Side chains at the interface between a minibinder and an HNH endonuclease

The binder covered a patch of strands, loops and helical segments on its target, an HNH endonuclease from Enterobacteriaceae. This surface offered hydrophobic side chains, exposed backbone, an aromatic ring on a loop and several acidic groups. All structures and binding outcomes described here came from computation, and none was measured.

The target sequence, possibly a single domain of the protein, was: MKQWRDDIKRFFATYFMINYETGMLEWIDGGEVKTRDDAYGNPMIRYGTRDYYLKYVIWFLHHEVQATKKIIFRDGNKRNCDPNNLLLEI

The starting binder, 63 residues long, was: MTKEEEAQRYFGKARELLAQIVDAIRAGESGRVSPEDAASSVRRLARRLLHRIQAFRARQAQQ

The predicted pose of the binder on its target:
């Protein structure tokens, strides 16, 4: 898996929080981080000129390291990015 | 990462945030920043600390 640049990681860690009640992202100062879906329904956030998959951002914020493998969903629901639902593919 | 290594990493990061909170308070007290700006900084840092606590507790529960 390709590592994000350090400034991207620092931004995510500085300005985003996981809402552990909803499994969504919030801005540090309040308000929901907006998402949009790719063609297959996977949620993404926009930062700068690129989109980032929500599951990978949540994984990074929860574990404090980037995922080393593809993330799969325990319950099969790609819209459920709660950290408890995220697993690394073998 | 072992449980001990993860806890030590968590304590290290928590101490960093607490030091920043203390500095933000001191900046307000000394007049380096306005009281309103100091309070805003403290609130933001406290929310970051709370989030790290929540993440740490959630990871411990996954073990």
């Amino acid at each position: 898996m390709k590592q994000w640049r350090d400034d991207i990681k620092r931004f995510f860690a500085t300005y985003f929080m996981i809402n552990y009640e909803t499994g969504m992202l919030e801005w540090i100062d309040g308000g929901e981080v907006k998402t949009r879906d790719d063609a297959y329904g996977n949620p993404m956030i926009r930062y700068g000129t690129r989109d980032y998959y929500l599951k990978y951002v949540i994984w990074f914020l929860h574990h404090e390291v980037q995922a080393t493998k593809k993330i799969i969903f325990r319950d099969g629901n790609k819209r459920n990015c709660d950290p408890n639902n995220l697993l690394l593919e073998i | 990462m072992t449980k001990e290594e993860e806890a030590q990493r968590y304590f290290g990061k928590a101490r960093e945030l607490l030091a920043q909170i203390v500095d933000a308070i001191r900046a307000g007290e000394s007049g380096r920043v306005s009281p309103e700006d100091a309070a805003s900084s403290v609130r933001r840092l406290a929310r970051r600390l709370l989030h790290r606590i929540q993440a740490f507790r959630a990871r411990q529960a996954q073990q």

The binder's second helix made most of the contacts. Its Arg44, Arg47, Arg48 and His51 lay over the target's Met17, Ile18 and Ile28, its Gln54 and Ala58 met the target's Tyr20, and its Arg59 and Gln62 reached the target's His62. The target's Glu64 paired with binder Arg52 and Arg59, and with Arg9 from the first helix. Each design was built on and compared with the reference, the best design up to that point, which was initially the starting binder.

The first design changed binder Arg9 to Ala and Gln62 to Tyr. Arg9 had formed a salt bridge with target Glu64, and Gln62 had hydrogen-bonded to target His62 and Asn84. The pair was predicted to impair binding, and the binder could not be placed reliably. Losing the charge or the amide could have been responsible.

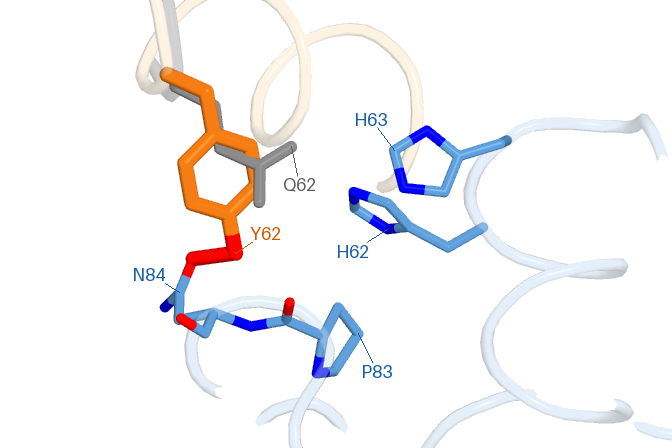
Binder Gln62 to Tyr near target His62, His63, Pro83 and Asn84, with the old side chain gray, the new one orange and target residues blue. In every panel, a dashed line is a polar contact in that particular model; the text counts only contacts that most of the models share.

Binder Arg48, which rested against target Ile28, was next changed to Phe. This was computed to be unfavorable, and no dependable bound structure emerged. Although phenylalanine is hydrophobic, its rigid ring may have fitted less easily than the flexible arginine chain.

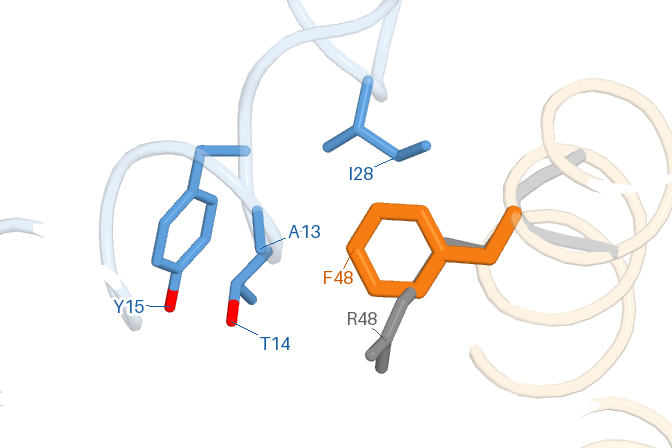
Binder Arg48 to Phe, overlaid on the reference pose, near target Thr14 and Ile28.

Changing binder Arg59 to Leu replaced a residue that lay against target His62, hydrogen-bonded to its backbone and paired with target Glu64. The result was a poorer predicted binder whose position on the target was uncertain. Leucine can pack, but its side chain offers neither charge nor hydrogen bonds, which probably accounted for the loss.

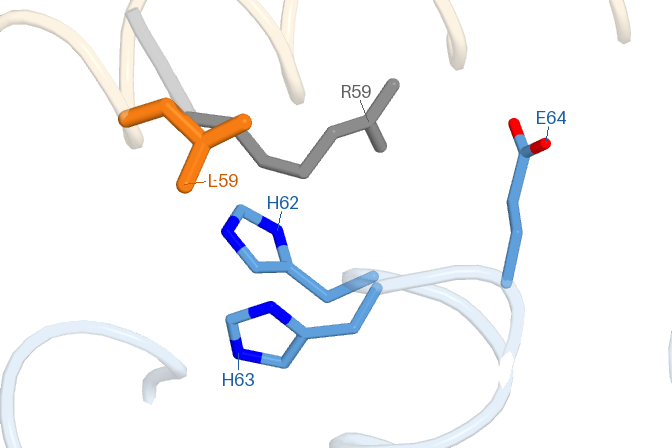
Binder Arg59 to Leu beside target His62, His63 and Glu64.

In the binder's first helix, Lys13 to Asp was combined with Val22 to Gly. Lys13 had only grazed target Glu64, and Val22 had no lasting contact with the target. The combination was predicted to be neutral and was not kept. Asp13 put a negative charge near Glu64, while binder Arg43 gained a hydrogen bond to the backbone of target Asp29 and binder Arg48 left target Ile28. These effects may have offset one another.

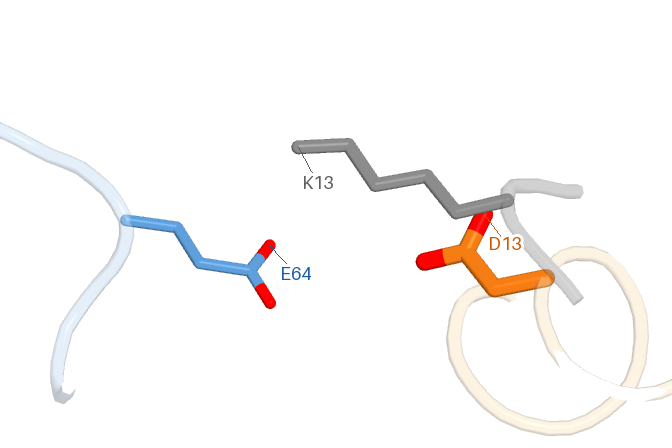
Binder Lys13 to Asp beside target Glu64.

Another design changed binder Gln54 to Phe, where the glutamine had leaned on target Tyr20. The substitution was predicted to be deleterious. Two aromatic rings can stack well, but the modelled complex was too uncertain to show any such pairing, and the ring may simply have been too bulky here.

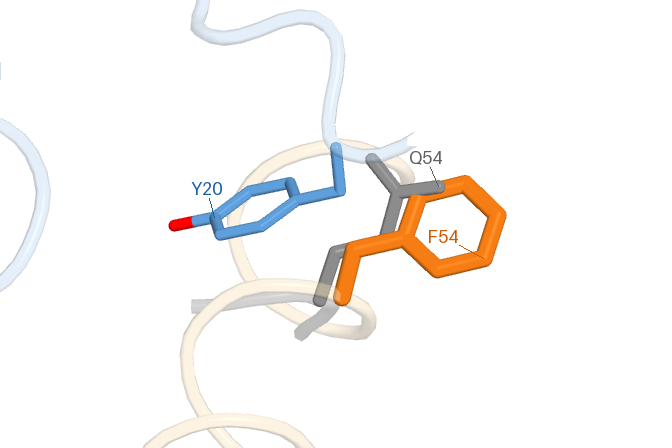
Binder Gln54 to Phe next to target Tyr20.

Binder Arg43 to Ala and Arg44 to Ile were made together. Arg43 had brushed target Asp29, and Arg44 had lain against target Ile28. Predicted binding was essentially unchanged, so the reference stood. Ala43 made no persistent contact, whereas Ile44 still met Ile28, suggesting that a hydrocarbon side chain could do the packing at position 44.

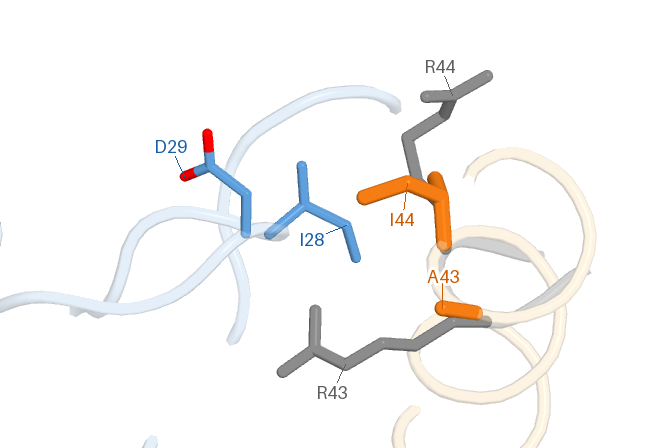
Binder Arg43 to Ala and Arg44 to Ile near target Ile28 and Asp29.

Binder Gln54 to Leu was then paired with Gln62 to Tyr. The former glutamine had touched target Tyr20, and the latter had hydrogen-bonded to target His62 and Asn84. This design was a poorer predicted binder, without a well-defined placement. Both designs containing Tyr62 had now fallen behind, which cast suspicion on it, although it was never tested alone.

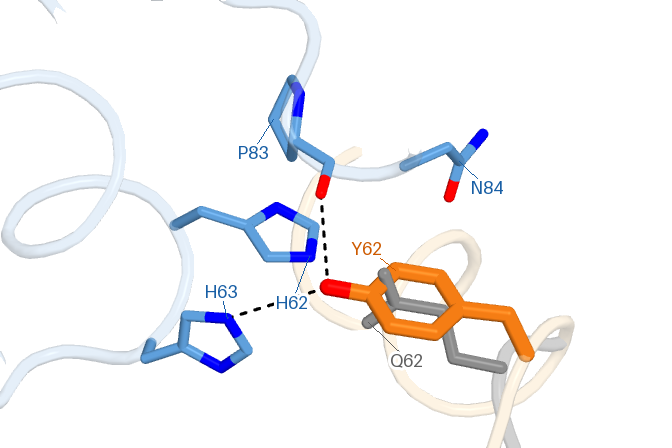
Binder Gln62 to Tyr among target His62, His63, Pro83 and Asn84.

Binder Arg9 to Glu and Arg59 to Glu reversed the charges of residues that had formed salt bridges with target Glu64, and Arg59 had also held target His62. The reversal was computed to be unfavorable. No trustworthy complex was obtained, but repulsion between the new carboxylates and Glu64 was a plausible cause.

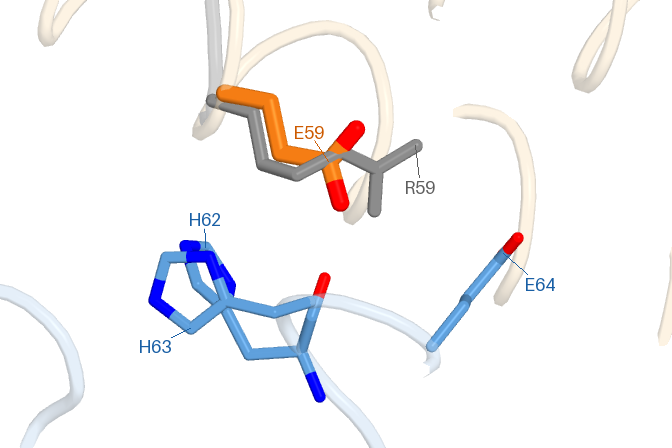
Binder Arg59 to Glu, overlaid on the reference pose, with target His62, His63 and Glu64.

Binder Arg52, another salt-bridge partner of target Glu64, was changed to Lys. This was predicted to improve binding, and the design became the reference. Lys52 kept the same salt bridge, so the contacts did not explain the gain. The shorter side chain may have suited the distance to the carboxylate better.

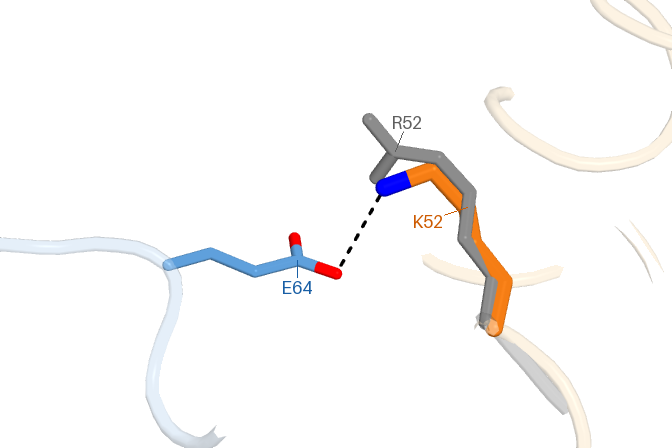
Binder Arg52 to Lys beside target Glu64.

On that background, binder Arg47 to Ala was combined with Arg48 to Phe. Both arginines had touched target Ile28, and Arg47 had also covered target Met17 and hydrogen-bonded to the Ile28 backbone. The pair was predicted to be strongly deleterious, leaving the binding mode unresolved. Phe48 alone had cost less on the earlier reference, so removing the long Arg47 side chain probably added to the damage.

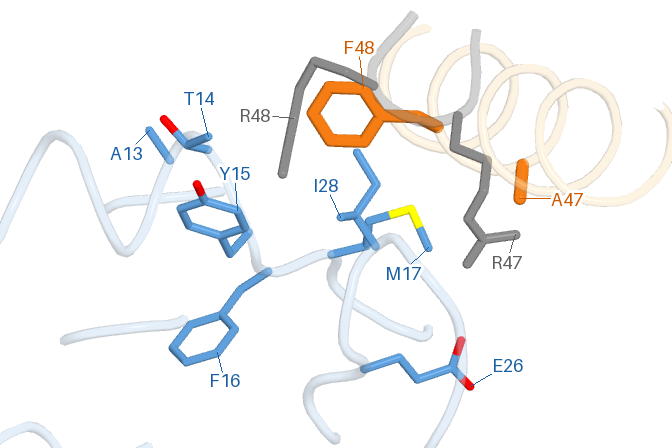
Binder Arg47 to Ala and Arg48 to Phe near target Thr14, Met17, Glu26 and Ile28.

The next design changed binder Lys13 to Gln and Ala58 to Ser. In the current reference, Lys13 formed a salt bridge with target Glu64, and Ala58 sat against target Tyr20. The result was a far better predicted binder, and both substitutions were carried forward. Gln13 hydrogen-bonded to Glu64, and Ser58 stayed against Tyr20. Elsewhere, binder Arg47 gained a salt bridge with target Glu26, while binder Arg43 and Gln62 gained hydrogen bonds to the backbones of target Asp29 and Pro83, respectively. The whole helix may have settled more closely, though neither substitution could be credited separately.

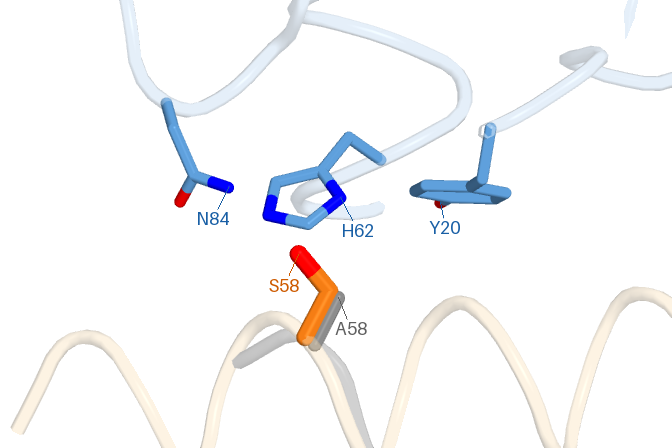
Binder Ala58 to Ser near target Tyr20, His62 and Asn84.

Binder Gln13 to Asn came with Arg59 to Leu. Gln13 had hydrogen-bonded to target Glu64, while Arg59 now rested on target His62 and bonded to its backbone. Together they were predicted to impair binding. Asn13 kept the bond to Glu64, and Leu59 packed against target His62 and His63 without the backbone bond. Binder Arg9 gained a bond to the His63 backbone, binder Arg43 traded its backbone bond at target Asp29 for a salt bridge, and binder Arg47 lost target Glu26. As with Leu59 alone, packing seemed an inadequate replacement for arginine's polar contact.

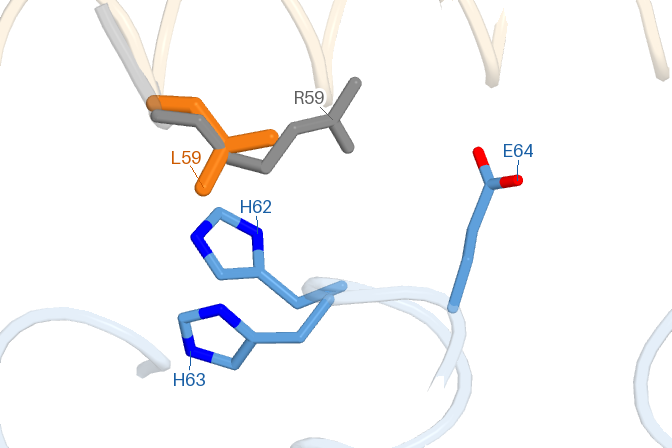
Binder Arg59 to Leu with target His62, His63 and Glu64.

Binder Arg47 to Ile and Gln62 to Thr altered opposite ends of the interface. Arg47 had engaged target Met17, Glu26 and Ile28, and Gln62 had hydrogen-bonded to target His62, Asn84 and the Pro83 backbone. The design was computed to be highly unfavorable and could not be positioned with any certainty. The shorter, branched side chains probably could not reach the same polar partners.

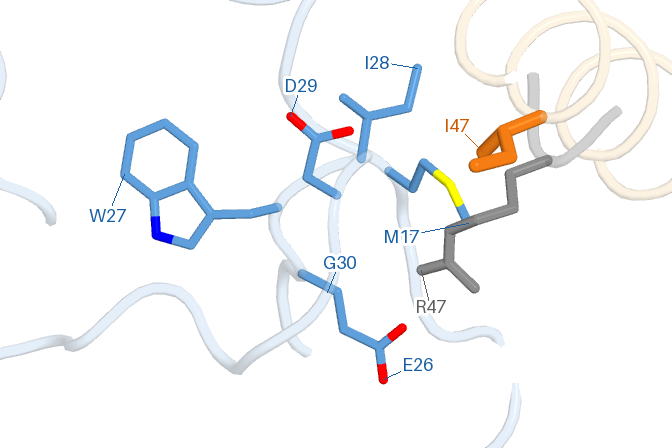
Binder Arg47 to Ile near target Met17, Glu26 and Ile28.

Binder Arg44 to Val was tried with Ile53 to Thr. Arg44 by now both touched target Ile28 and paired with target Asp29, whereas Ile53 had no consistent partner on the target. The substitutions were predicted to be beneficial, and both entered the reference. Val44 stayed against Ile28 without the salt bridge, Thr53 made no regular contact, and binder Gln62 lost its bond to target Pro83. A compact hydrophobic residue apparently sufficed at position 44, but the contacts revealed neither the reason for the gain nor which substitution supplied it.

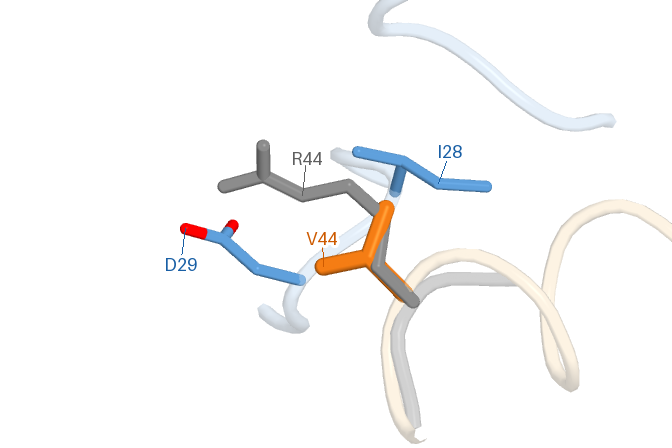
Binder Arg44 to Val beside target Ile28 and Asp29.

Neighboring binder residues were then changed, Ser58 to Val and Arg59 to Tyr. Ser58 had touched target Tyr20, and Arg59 had held target His62 through packing and a backbone hydrogen bond. This was a much poorer predicted binder, with no reliable bound arrangement. Valine may have crowded Tyr20, and tyrosine may have been unable to reproduce arginine's bond.

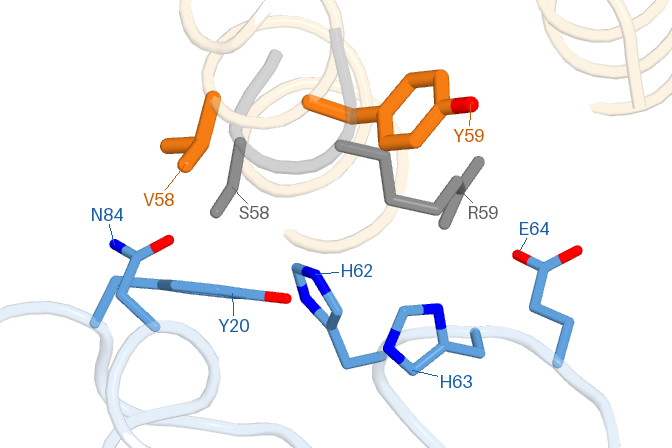
Binder Ser58 to Val and Arg59 to Tyr, overlaid on the reference pose, near target Tyr20, His62 and Glu64.

Binder Arg47 to Lys was combined with Gln54 to Ala. Arg47 had contacted target Met17, Glu26 and Ile28, and Gln54 had rested on target Tyr20. The combination was predicted to be deleterious. Lys47 preserved the packing and the bond to the Ile28 backbone but not the Glu26 salt bridge, and Ala54 still touched Tyr20. Binder Arg9 also stopped packing against target Glu64, and binder Arg43 lost its bond to target Asp29. Lysine's shorter reach, alanine's smaller surface or both may have mattered.

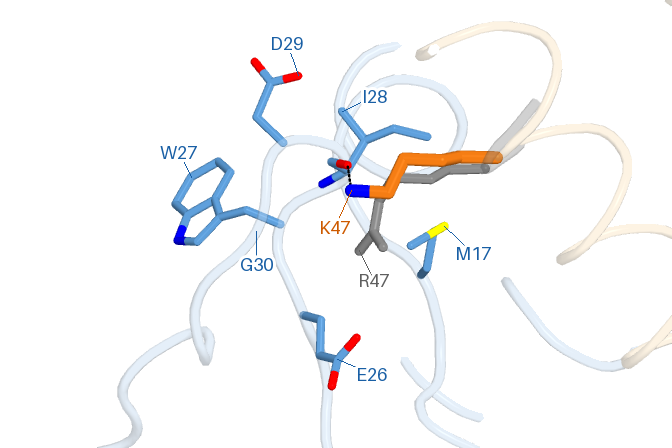
Binder Arg47 to Lys near target Met17, Glu26 and Ile28.

Binder Ala55, which made only glancing contact with target Tyr20 and His62, was changed to Asp. This single substitution was predicted to impair binding severely, and the complex was poorly defined. A larger, charged group probably could not fit or stay hydrated beside those rings. Light contact evidently did not mean that a position was free to vary.

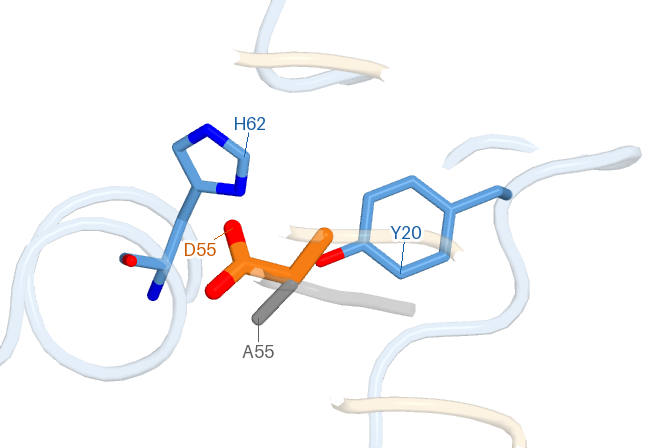
Binder Ala55 to Asp near target Tyr20 and His62.

The best design overall carried Lys13 to Gln, Arg44 to Val, Arg52 to Lys, Ile53 to Thr and Ala58 to Ser. It was a far better predicted binder than the start, and its interface was modelled with confidence.

Its sequence was: MTKEEEAQRYFGQARELLAQIVDAIRAGESGRVSPEDAASSVRVLARRLLHKTQAFRSRQAQQ

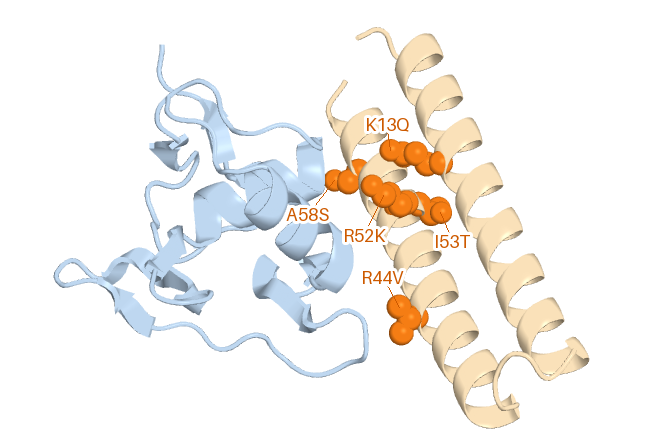
The whole final complex, with the target pale blue, the binder pale orange and side chains that differ from the start as orange spheres.

Against this target, the predictions favored a helix that combined packing with hydrogen bonds to exposed backbone. At one end, they favored arginine at binder position 47, long enough to cover target Met17 and Ile28 while reaching Glu26, with a compact hydrophobic residue acceptable at 44. Binder His51 lay on target Met17 and Ile18 and bonded to the Ile18 backbone, although it was never varied. At the other end, the best predicted binders kept Arg59 and Gln62 for hydrogen bonds around target His62 and Asn84. Near target Tyr20, they had glutamine at binder position 54 and small residues at 55 and 58. Around target Glu64, they had positive or neutral hydrogen-bond donors, namely binder Arg9, Gln13 and Lys52.

The predictions disfavored phenylalanine at binder positions 48 and 54, leucine at 59 and especially aspartate at 55. Shortening Arg47, replacing Gln62 and reversing the charges at 9 and 59 also accompanied poorer predicted binding, although that evidence came only from paired substitutions.